# Side-chain swaps in a nanobody designed against the UvrC GIY-YIG domain

The target was the GIY-YIG domain of UvrABC system protein C from Thermus thermophilus.

Target sequence: ETPGVYLWKRGEEVLYVGKAKSLRARVKSYFHAEGKARRIAEEATGLDFIATRDEVEALLLEANLIKAHRPLYNV

Starting nanobody, numbered sequentially along the chain: QVQLVESGGGLVQAGGSLRLSCAASGFTSSFFPMAWFRRAPGKEREFVAYIGILGLKTEYTDSVKGRFTISRDHAKNTVSLQMNSLRPEDTAVYYCAKADRGLRGGYDYWGQGTRVTVSA

The two are predicted to dock like this:
Amino acid sequence: ETPGVYLWKRGEEVLYVGKAKSLRARVKSYFHAEGKARRIAEEATGLDFIATRDEVEALLLEANLIKAHRPLYNV
Amino acid sequence: QVQLVESGGGLVQAGGSLRLSCAASGFTSSFFPMAWFRRAPGKEREFVAYIGILGLKTEYTDSVKGRFTISRDHAKNTVSLQMNSLRPEDTAVYYCAKADRGLRGGYDYWGQGTRVTVSA
């Protein structure tokens, strides 16, 4: 129910950064994921969340984290 | 205080079944991969089974394929190992472990182990 950003990680490496209107709903969708999303979930060893106050803040945070980490799966 | 606690070990006759459980507590997240290892008397610890962060990926050592099933319950923050068709060579102390860098990476937290004895 909370907007924010999520990070799929392998050790300290950030594999993918995504944003969601509802972090809970987005994570739930990964349980049925196929293709790239499934591959990310299978490679990851951690999943971190950063809740934000609204979707605008989530969008900005996502962009900054992608720039900072250049994750393998963000293209 | 983070910890992993195994349970469900015991004595069972060959051909029987046991279900091991690993409860994780004190972690800030339940989203990490887990594995079972075992150590037989006089031998080195060996990999048994692995389950990925969401339970989508599983891997087994060849000698247990078809007999053991690893599963997890995120709500309870537990990982289980269903062991069927047990053989005397499955006798060991079984440990659960948290994977740090996937199946072939290091394991940074370990339980104390639960003893499984399979009699002929």
């Amino acid at each position: 129910e909370t907007p924010g950003v999520y990070l799929w990680k392998r050790g300290e490496e950030v594999l993918y950064v995504g944003k969601a209107k509802s972090l809970r709903a987005r994570v739930k969708s990964y349980f049925h994921a196929e293709g790239k999303a499934r591959r990310i979930a299978e490679e990851a060893t951690g999943l971190d969340f950063i809740a934000t106050r609204d979707e605008v803040e989530a969008l900005l945070l996502e962009a900054n984290l992608i720039k900072a980490h250049r994750p393998l799966y963000n293209v | 205080q983070v910890q992993l606690v195994e349970s469900g070990g015991g004595l069972v006759q060959a051909g029987g079944s046991l279900r091991l459980s690993c409860a994780a507590s004190g972690f800030t997240s339940s989203f990490f991969p887990m594995a079972w290892f075992r150590r037989a008397p006089g031998k080195e610890r060996e990999f048994v089974a692995y389950i990925g962060i969401l339970g989508l990926k599983t891997e087994y050592t060849d000698s247990v394929k078809g007999r053991f099933t690893i599963s997890r319950d995120h709500a309870k923050n537990t990982v289980s190992l269903q062991m069927n068709s047990l053989r005397p060579e499955d006798t060991a102390v079984y440990y659960c472990a948290k994977a740090d860098r996937g199946l072939r990476g290091g394991y940074d937290y370990w339980g104390q182990g639960t003893r499984v004895t399979v009699s002929a």

All structures and effects described here were computed, and none was confirmed by experiment.

## Step 1: I53P

The swap I53P, in the binder's CDR2, was predicted to impair binding severely. The isoleucine had rested against target W8 and G46, whereas the proline variant could not be placed reliably on the target. Proline shortens the side chain's reach and restricts the backbone, but without a dependable structure the cause of the loss in this sequence remained open. The starting design stayed the incumbent, the best design so far.

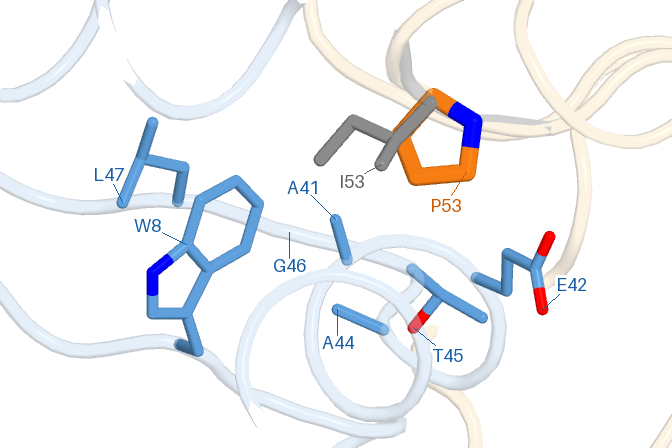
Binder I53P laid onto the earlier pose near target W8, T45 and G46, with the old side chain gray, the new one orange and target residues blue. Only one of the repeated predictions is pictured each time, with dashes for its possible hydrogen bonds; only those that persist from model to model count as bonds in the text.

## Step 2: R101K

R101K, in CDR3, left predicted binding essentially unchanged. The arginine had only grazed target R10, G11, E12 and T45, and the lysine stayed in light contact with G11 and T45. Exchanging one long, positive side chain for another probably mattered little at so loose a contact. The incumbent kept R101.

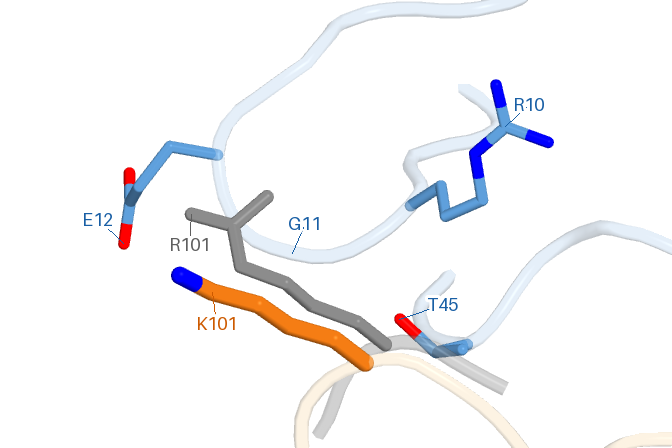
Binder R101K beside target R10, G11, E12 and T45.

## Step 3: F31S

With F31S in CDR1, the nanobody was far less likely to bind, by the model. Binder F31 had lain against target V27, L47 and F49, and the serine variant had no trustworthy bound arrangement. A small, polar side chain presumably could not cover this hydrophobic patch as the aromatic ring had. The swap was dropped.

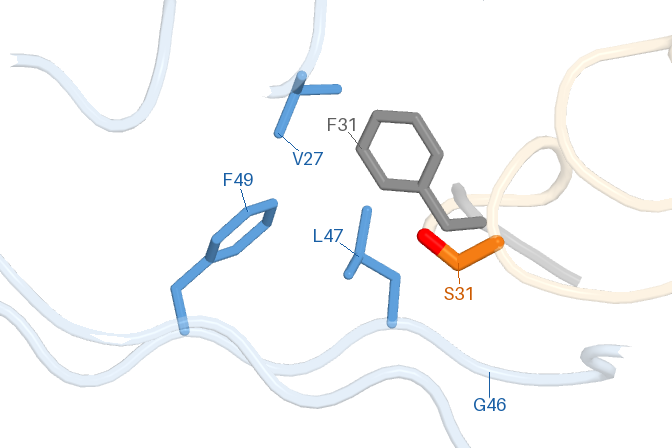
Binder F31S laid onto the earlier pose, with target V27, G46, L47 and F49.

## Step 4: K57R

The CDR2 swap K57R came out about level with the incumbent in the prediction. The lysine had packed against target E42, which the arginine only brushed. Keeping a positive charge near the glutamate may have mattered more than the exact fit, although no salt bridge was modelled for either residue. K57 was retained.

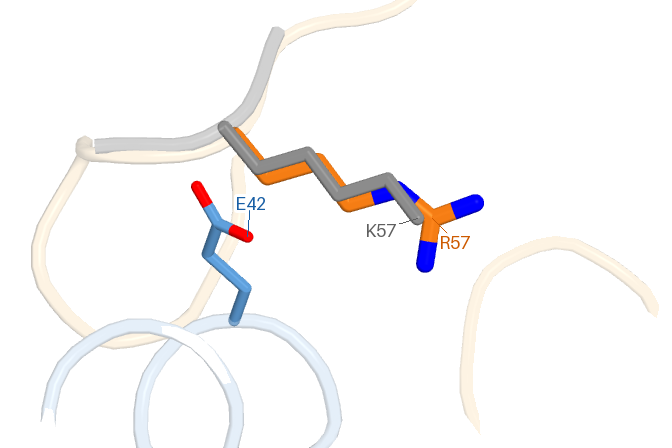
Binder K57R next to target E42.

## Step 5: P33A

P33A, in CDR1, was predicted to improve binding. The proline had leaned on target T45; the alanine kept that contact and added a hydrogen bond between the two backbones. Proline lacks an amide hydrogen, so restoring one plausibly let the loop pair with this target strand.

Nearby, binder S29 and the backbone of binder F31 gained hydrogen bonds to the backbone of target L47. Binder I53 also settled against target T45, while binder L54 lost contact with target A41. The P33A variant became the incumbent.

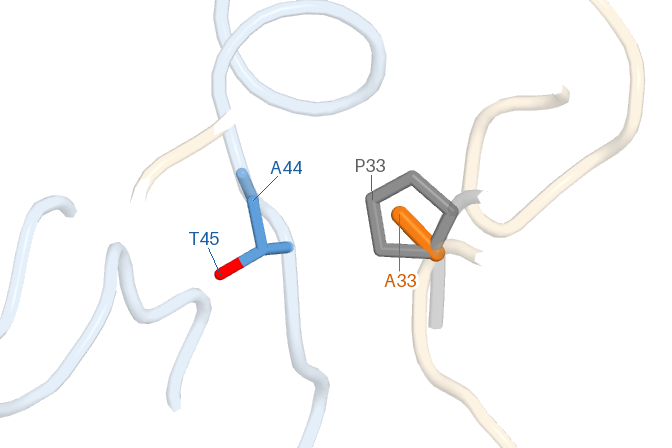
Binder P33A alongside target A44 and T45.

## Step 6: F31S and G102N

Together, F31S in CDR1 and G102N in CDR3 were expected to hurt binding greatly. In the incumbent, binder F31 covered target V27, L47 and F49 and shared a backbone hydrogen bond with L47, while binder G102 skimmed target T45. The model found no reliable placement for the variant. F31S had been damaging alone and could have sufficed here, so the effect of G102N could not be separated. Neither swap was kept.

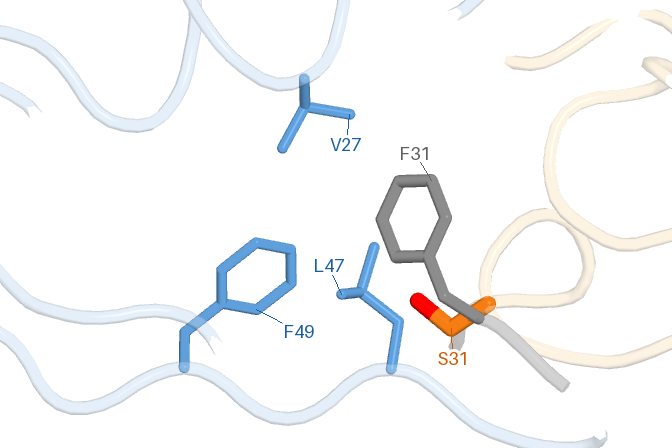
Binder F31S with target V27, L47 and F49.

## Step 7: I53L

I53L, in CDR2, came out behind in the prediction. The leucine met the same target residues as the isoleucine, W8, A44, T45 and G46, but binder K57 lost its packing against target E42. Because the two side chains are equal in size and similarly hydrophobic, their different branching may have shifted the loop. The incumbent was unchanged.

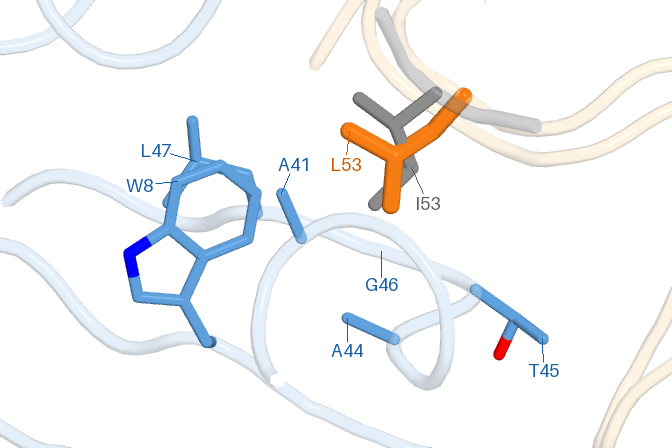
Binder I53L among target W8, A44, T45 and G46.

## Step 8: A99H

A large loss of binding was predicted for A99H, in CDR3. The alanine's methyl group had sat against target T45, and with histidine the model could not settle on a complex. The bulkier, more polar ring probably did not fit beside a target residue that CDR1 and CDR2 also contacted. A99 stayed.

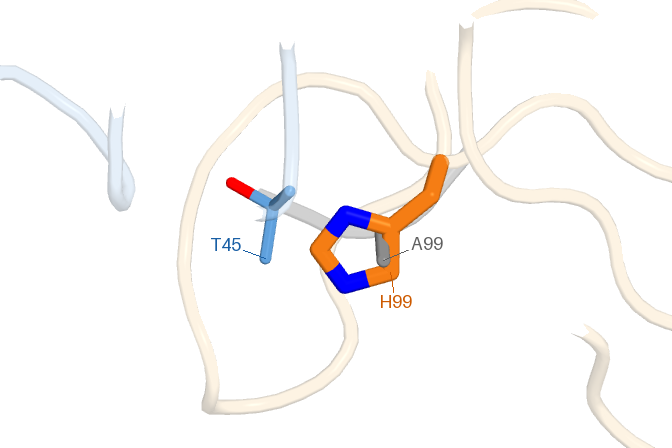
Binder A99H beside target T45.

## Step 9: Y50T

The CDR2 swap Y50T made the design less likely to bind, by the model. The tyrosine had made marginal contact with target A44 and T45, and the threonine made no lasting contact at all. Binder R101 also moved away from target R10, losing a hydrogen bond to its backbone and a salt bridge with target E13. This suggested that the tyrosine ring helped to position CDR3. The swap was not carried forward.

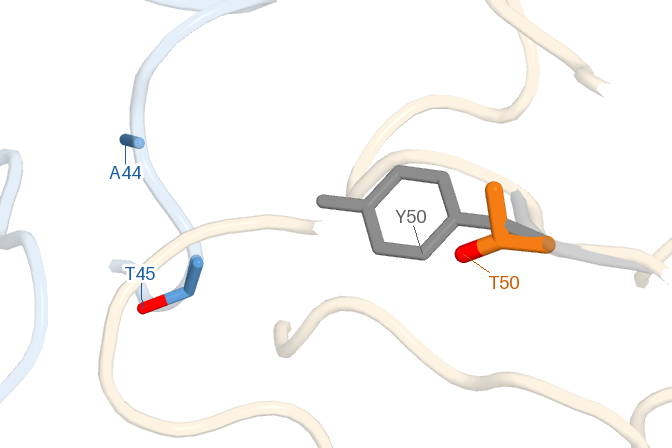
Binder Y50T near target A44 and T45.

## Step 10: G102S

G102S, in CDR3, fell far behind the incumbent in the prediction. The glycine had touched target T45 only lightly, yet the serine variant yielded no credible complex. So slight a contact did not explain the loss. The loop may have needed glycine's small size or backbone freedom, a reading also compatible with the earlier variant containing G102N. The incumbent kept G102.

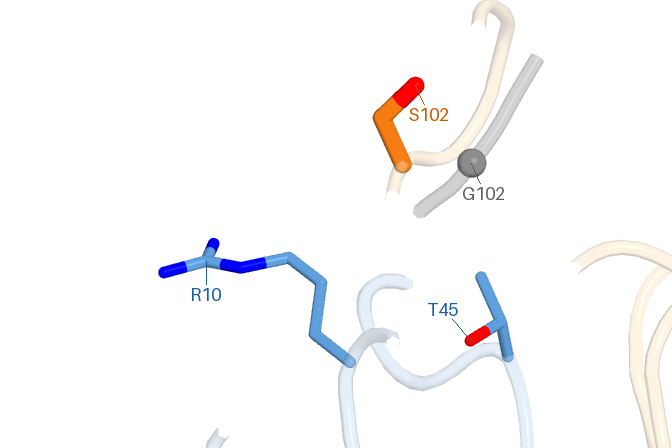
Binder G102S with target R10 and T45.

## Step 11: K57Y

Binding was expected to suffer with K57Y, in CDR2. The lysine's packing against target E42 gave way to a glancing contact from the tyrosine. Binder L56 shifted from target R38 to target F31, binder framework residue H74 lost target F31, and the binder's own F31 lost target V27. Since arginine had been tolerated, the result was consistent with a preference for a flexible, positive side chain near the glutamate. The swap was discarded.

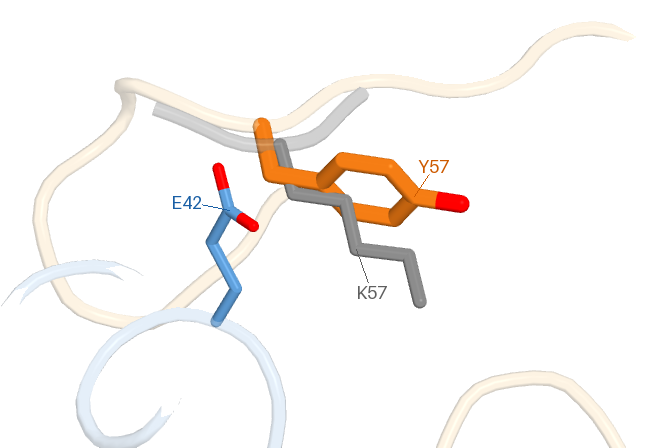
Binder K57Y next to target E42.

## Step 12: I53L and L54Y

The paired CDR2 swaps I53L and L54Y were predicted to impair binding sharply. Binder I53 had contacted target W8, A44, T45 and G46, and binder L54 had nestled among the target aromatics W8, Y30 and F31. No dependable binding mode emerged for the variant. I53L alone had cost less, which implicated the tyrosine or the combination, perhaps through crowding of the aromatic patch. The incumbent stood.

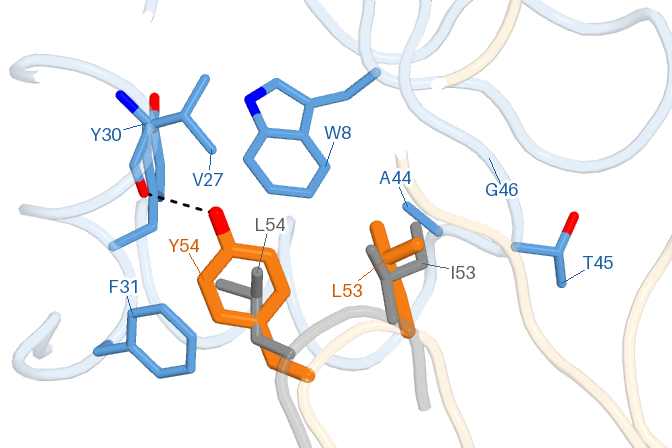
Binder I53L and L54Y with target W8, Y30, F31, A44, T45 and G46.

## Step 13: F32Q

By the model, F32Q in CDR1 left the nanobody less likely to bind. The phenylalanine had lain at the fringe of target T45 and G46, and the glutamine did likewise while also approaching target D48. Binder T28 gained a hydrogen bond to that aspartate, but binder L56 and H74 lost their contacts with target R38 and F31, respectively. The ring may therefore have served mainly to support the binder's loops. F32 was retained.

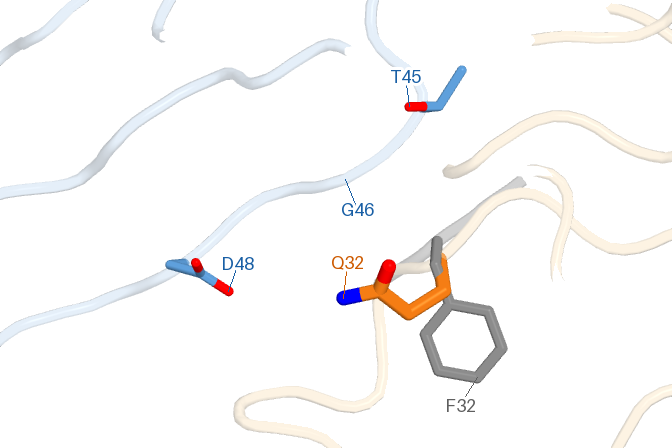
Binder F32Q near target T45, G46 and D48.

## Step 14: I53P

I53P, now made in the incumbent carrying A33, came out ahead in the prediction. The proline kept the isoleucine's contacts with target W8, A44, T45 and G46, and binder L56 gained contact with target F31. Binder R101 lost its hydrogen bond to the backbone of target R10 and its salt bridge with target E13, but also escaped the like charge of R10.

The same swap had been strongly disfavored in step 1, where the only other difference was binder P33. One interpretation was that a stiffer CDR2 suited the site only once CDR1 could pair with the target strand. This variant became the incumbent.

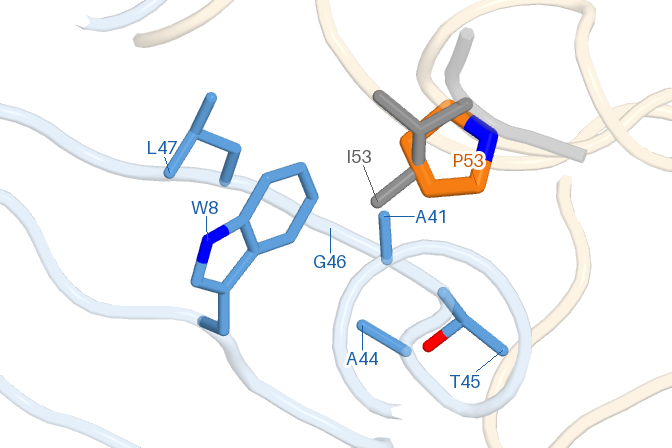
Binder I53P among target W8, A44, T45 and G46.

## Step 15: A33L

A33L, in CDR1, was expected to hurt binding. The leucine preserved both the packing and the backbone hydrogen bond with target T45, but the backbone of binder D100 lost its hydrogen bonds to target G11 and T45. The larger side chain probably displaced the neighboring CDR3. Position 33 thus appeared to need small size as well as an amide hydrogen, and A33 stayed.

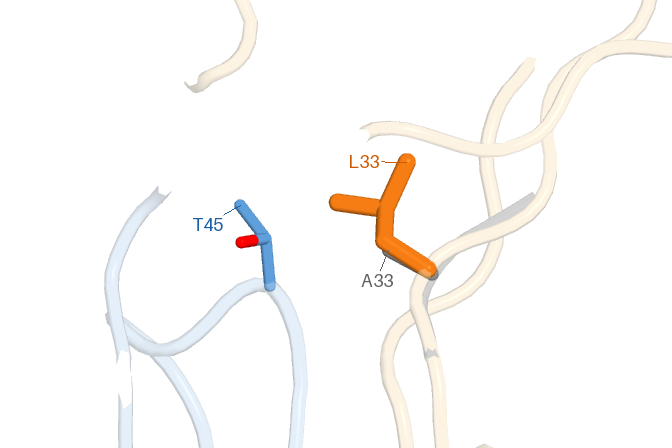
Binder A33L against target T45.

## Step 16: S29G and L103P

The combination of S29G in CDR1 and L103P in CDR3 was predicted to improve binding. The serine's hydrogen bond to the backbone of target L47 gave way to faint glycine contacts with target L47, D48 and F49. Neither leucine nor proline at binder position 103 engaged the target consistently.

Elsewhere, binder S30 gained a hydrogen bond to target D48, and binder R101 regained its bond to the backbone of target R10, despite their like charges. A more flexible CDR1 or a stiffer CDR3 could have been responsible, but neither swap was tested alone. Both were carried forward.

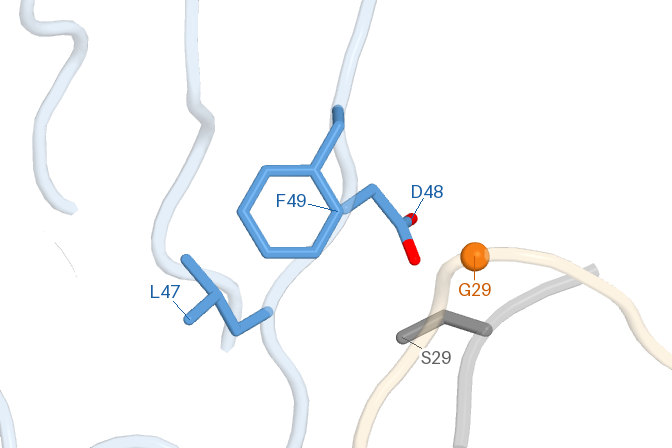
Binder S29G beside target L47, D48 and F49.

## The design with S29G, P33A, I53P and L103P

The last incumbent was the best design overall. It came out far ahead of the start in the prediction, and its interface was modelled with confidence.

Final sequence: QVQLVESGGGLVQAGGSLRLSCAASGFTGSFFAMAWFRRAPGKEREFVAYIGPLGLKTEYTDSVKGRFTISRDHAKNTVSLQMNSLRPEDTAVYYCAKADRGPRGGYDYWGQGTRVTVSA

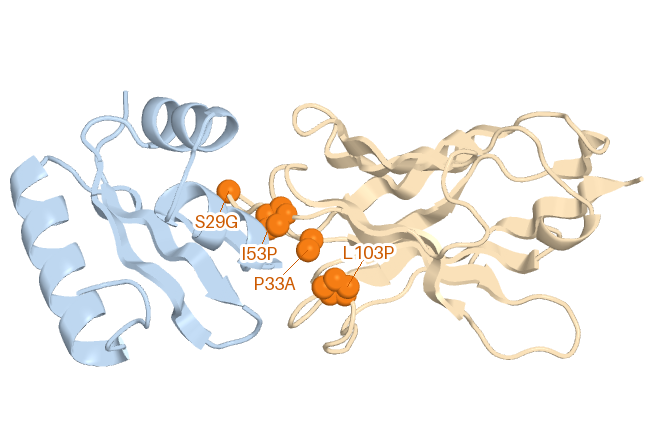
The whole final complex, with the target pale blue, the binder pale orange and the side chains that differ from the start as orange spheres.

## What the predictions favored against this target

The predictions favored a binder that paired its backbone with the target strand at T45 and L47 and covered the hydrophobic surfaces nearby. In CDR1, this meant an aromatic F31 over target V27, L47 and F49, and a small residue with a free backbone amide at position 33. In CDR2, it meant L54 against target W8 and F31, and proline at position 53 against target W8 and A44 to G46, provided that binder A33 was present. A positive side chain at binder position 57 suited target E42.

Around this core, binder S30 hydrogen-bonded to target D48, binder L56 lay against target F31 and R38, and the backbone of binder D100 bonded to target G11 and T45. Binder R101 reached the backbone of target R10 and formed a salt bridge with target E13.

The predictions disfavored serine at binder position 31, leucine at 53 (especially with tyrosine at 54), tyrosine at 57, and added bulk at 33, 99 or 102, all three of which lay close to target T45. They also favored keeping the aromatic binder residues F32 and Y50, whose sparse target contacts understated their predicted contribution to binding.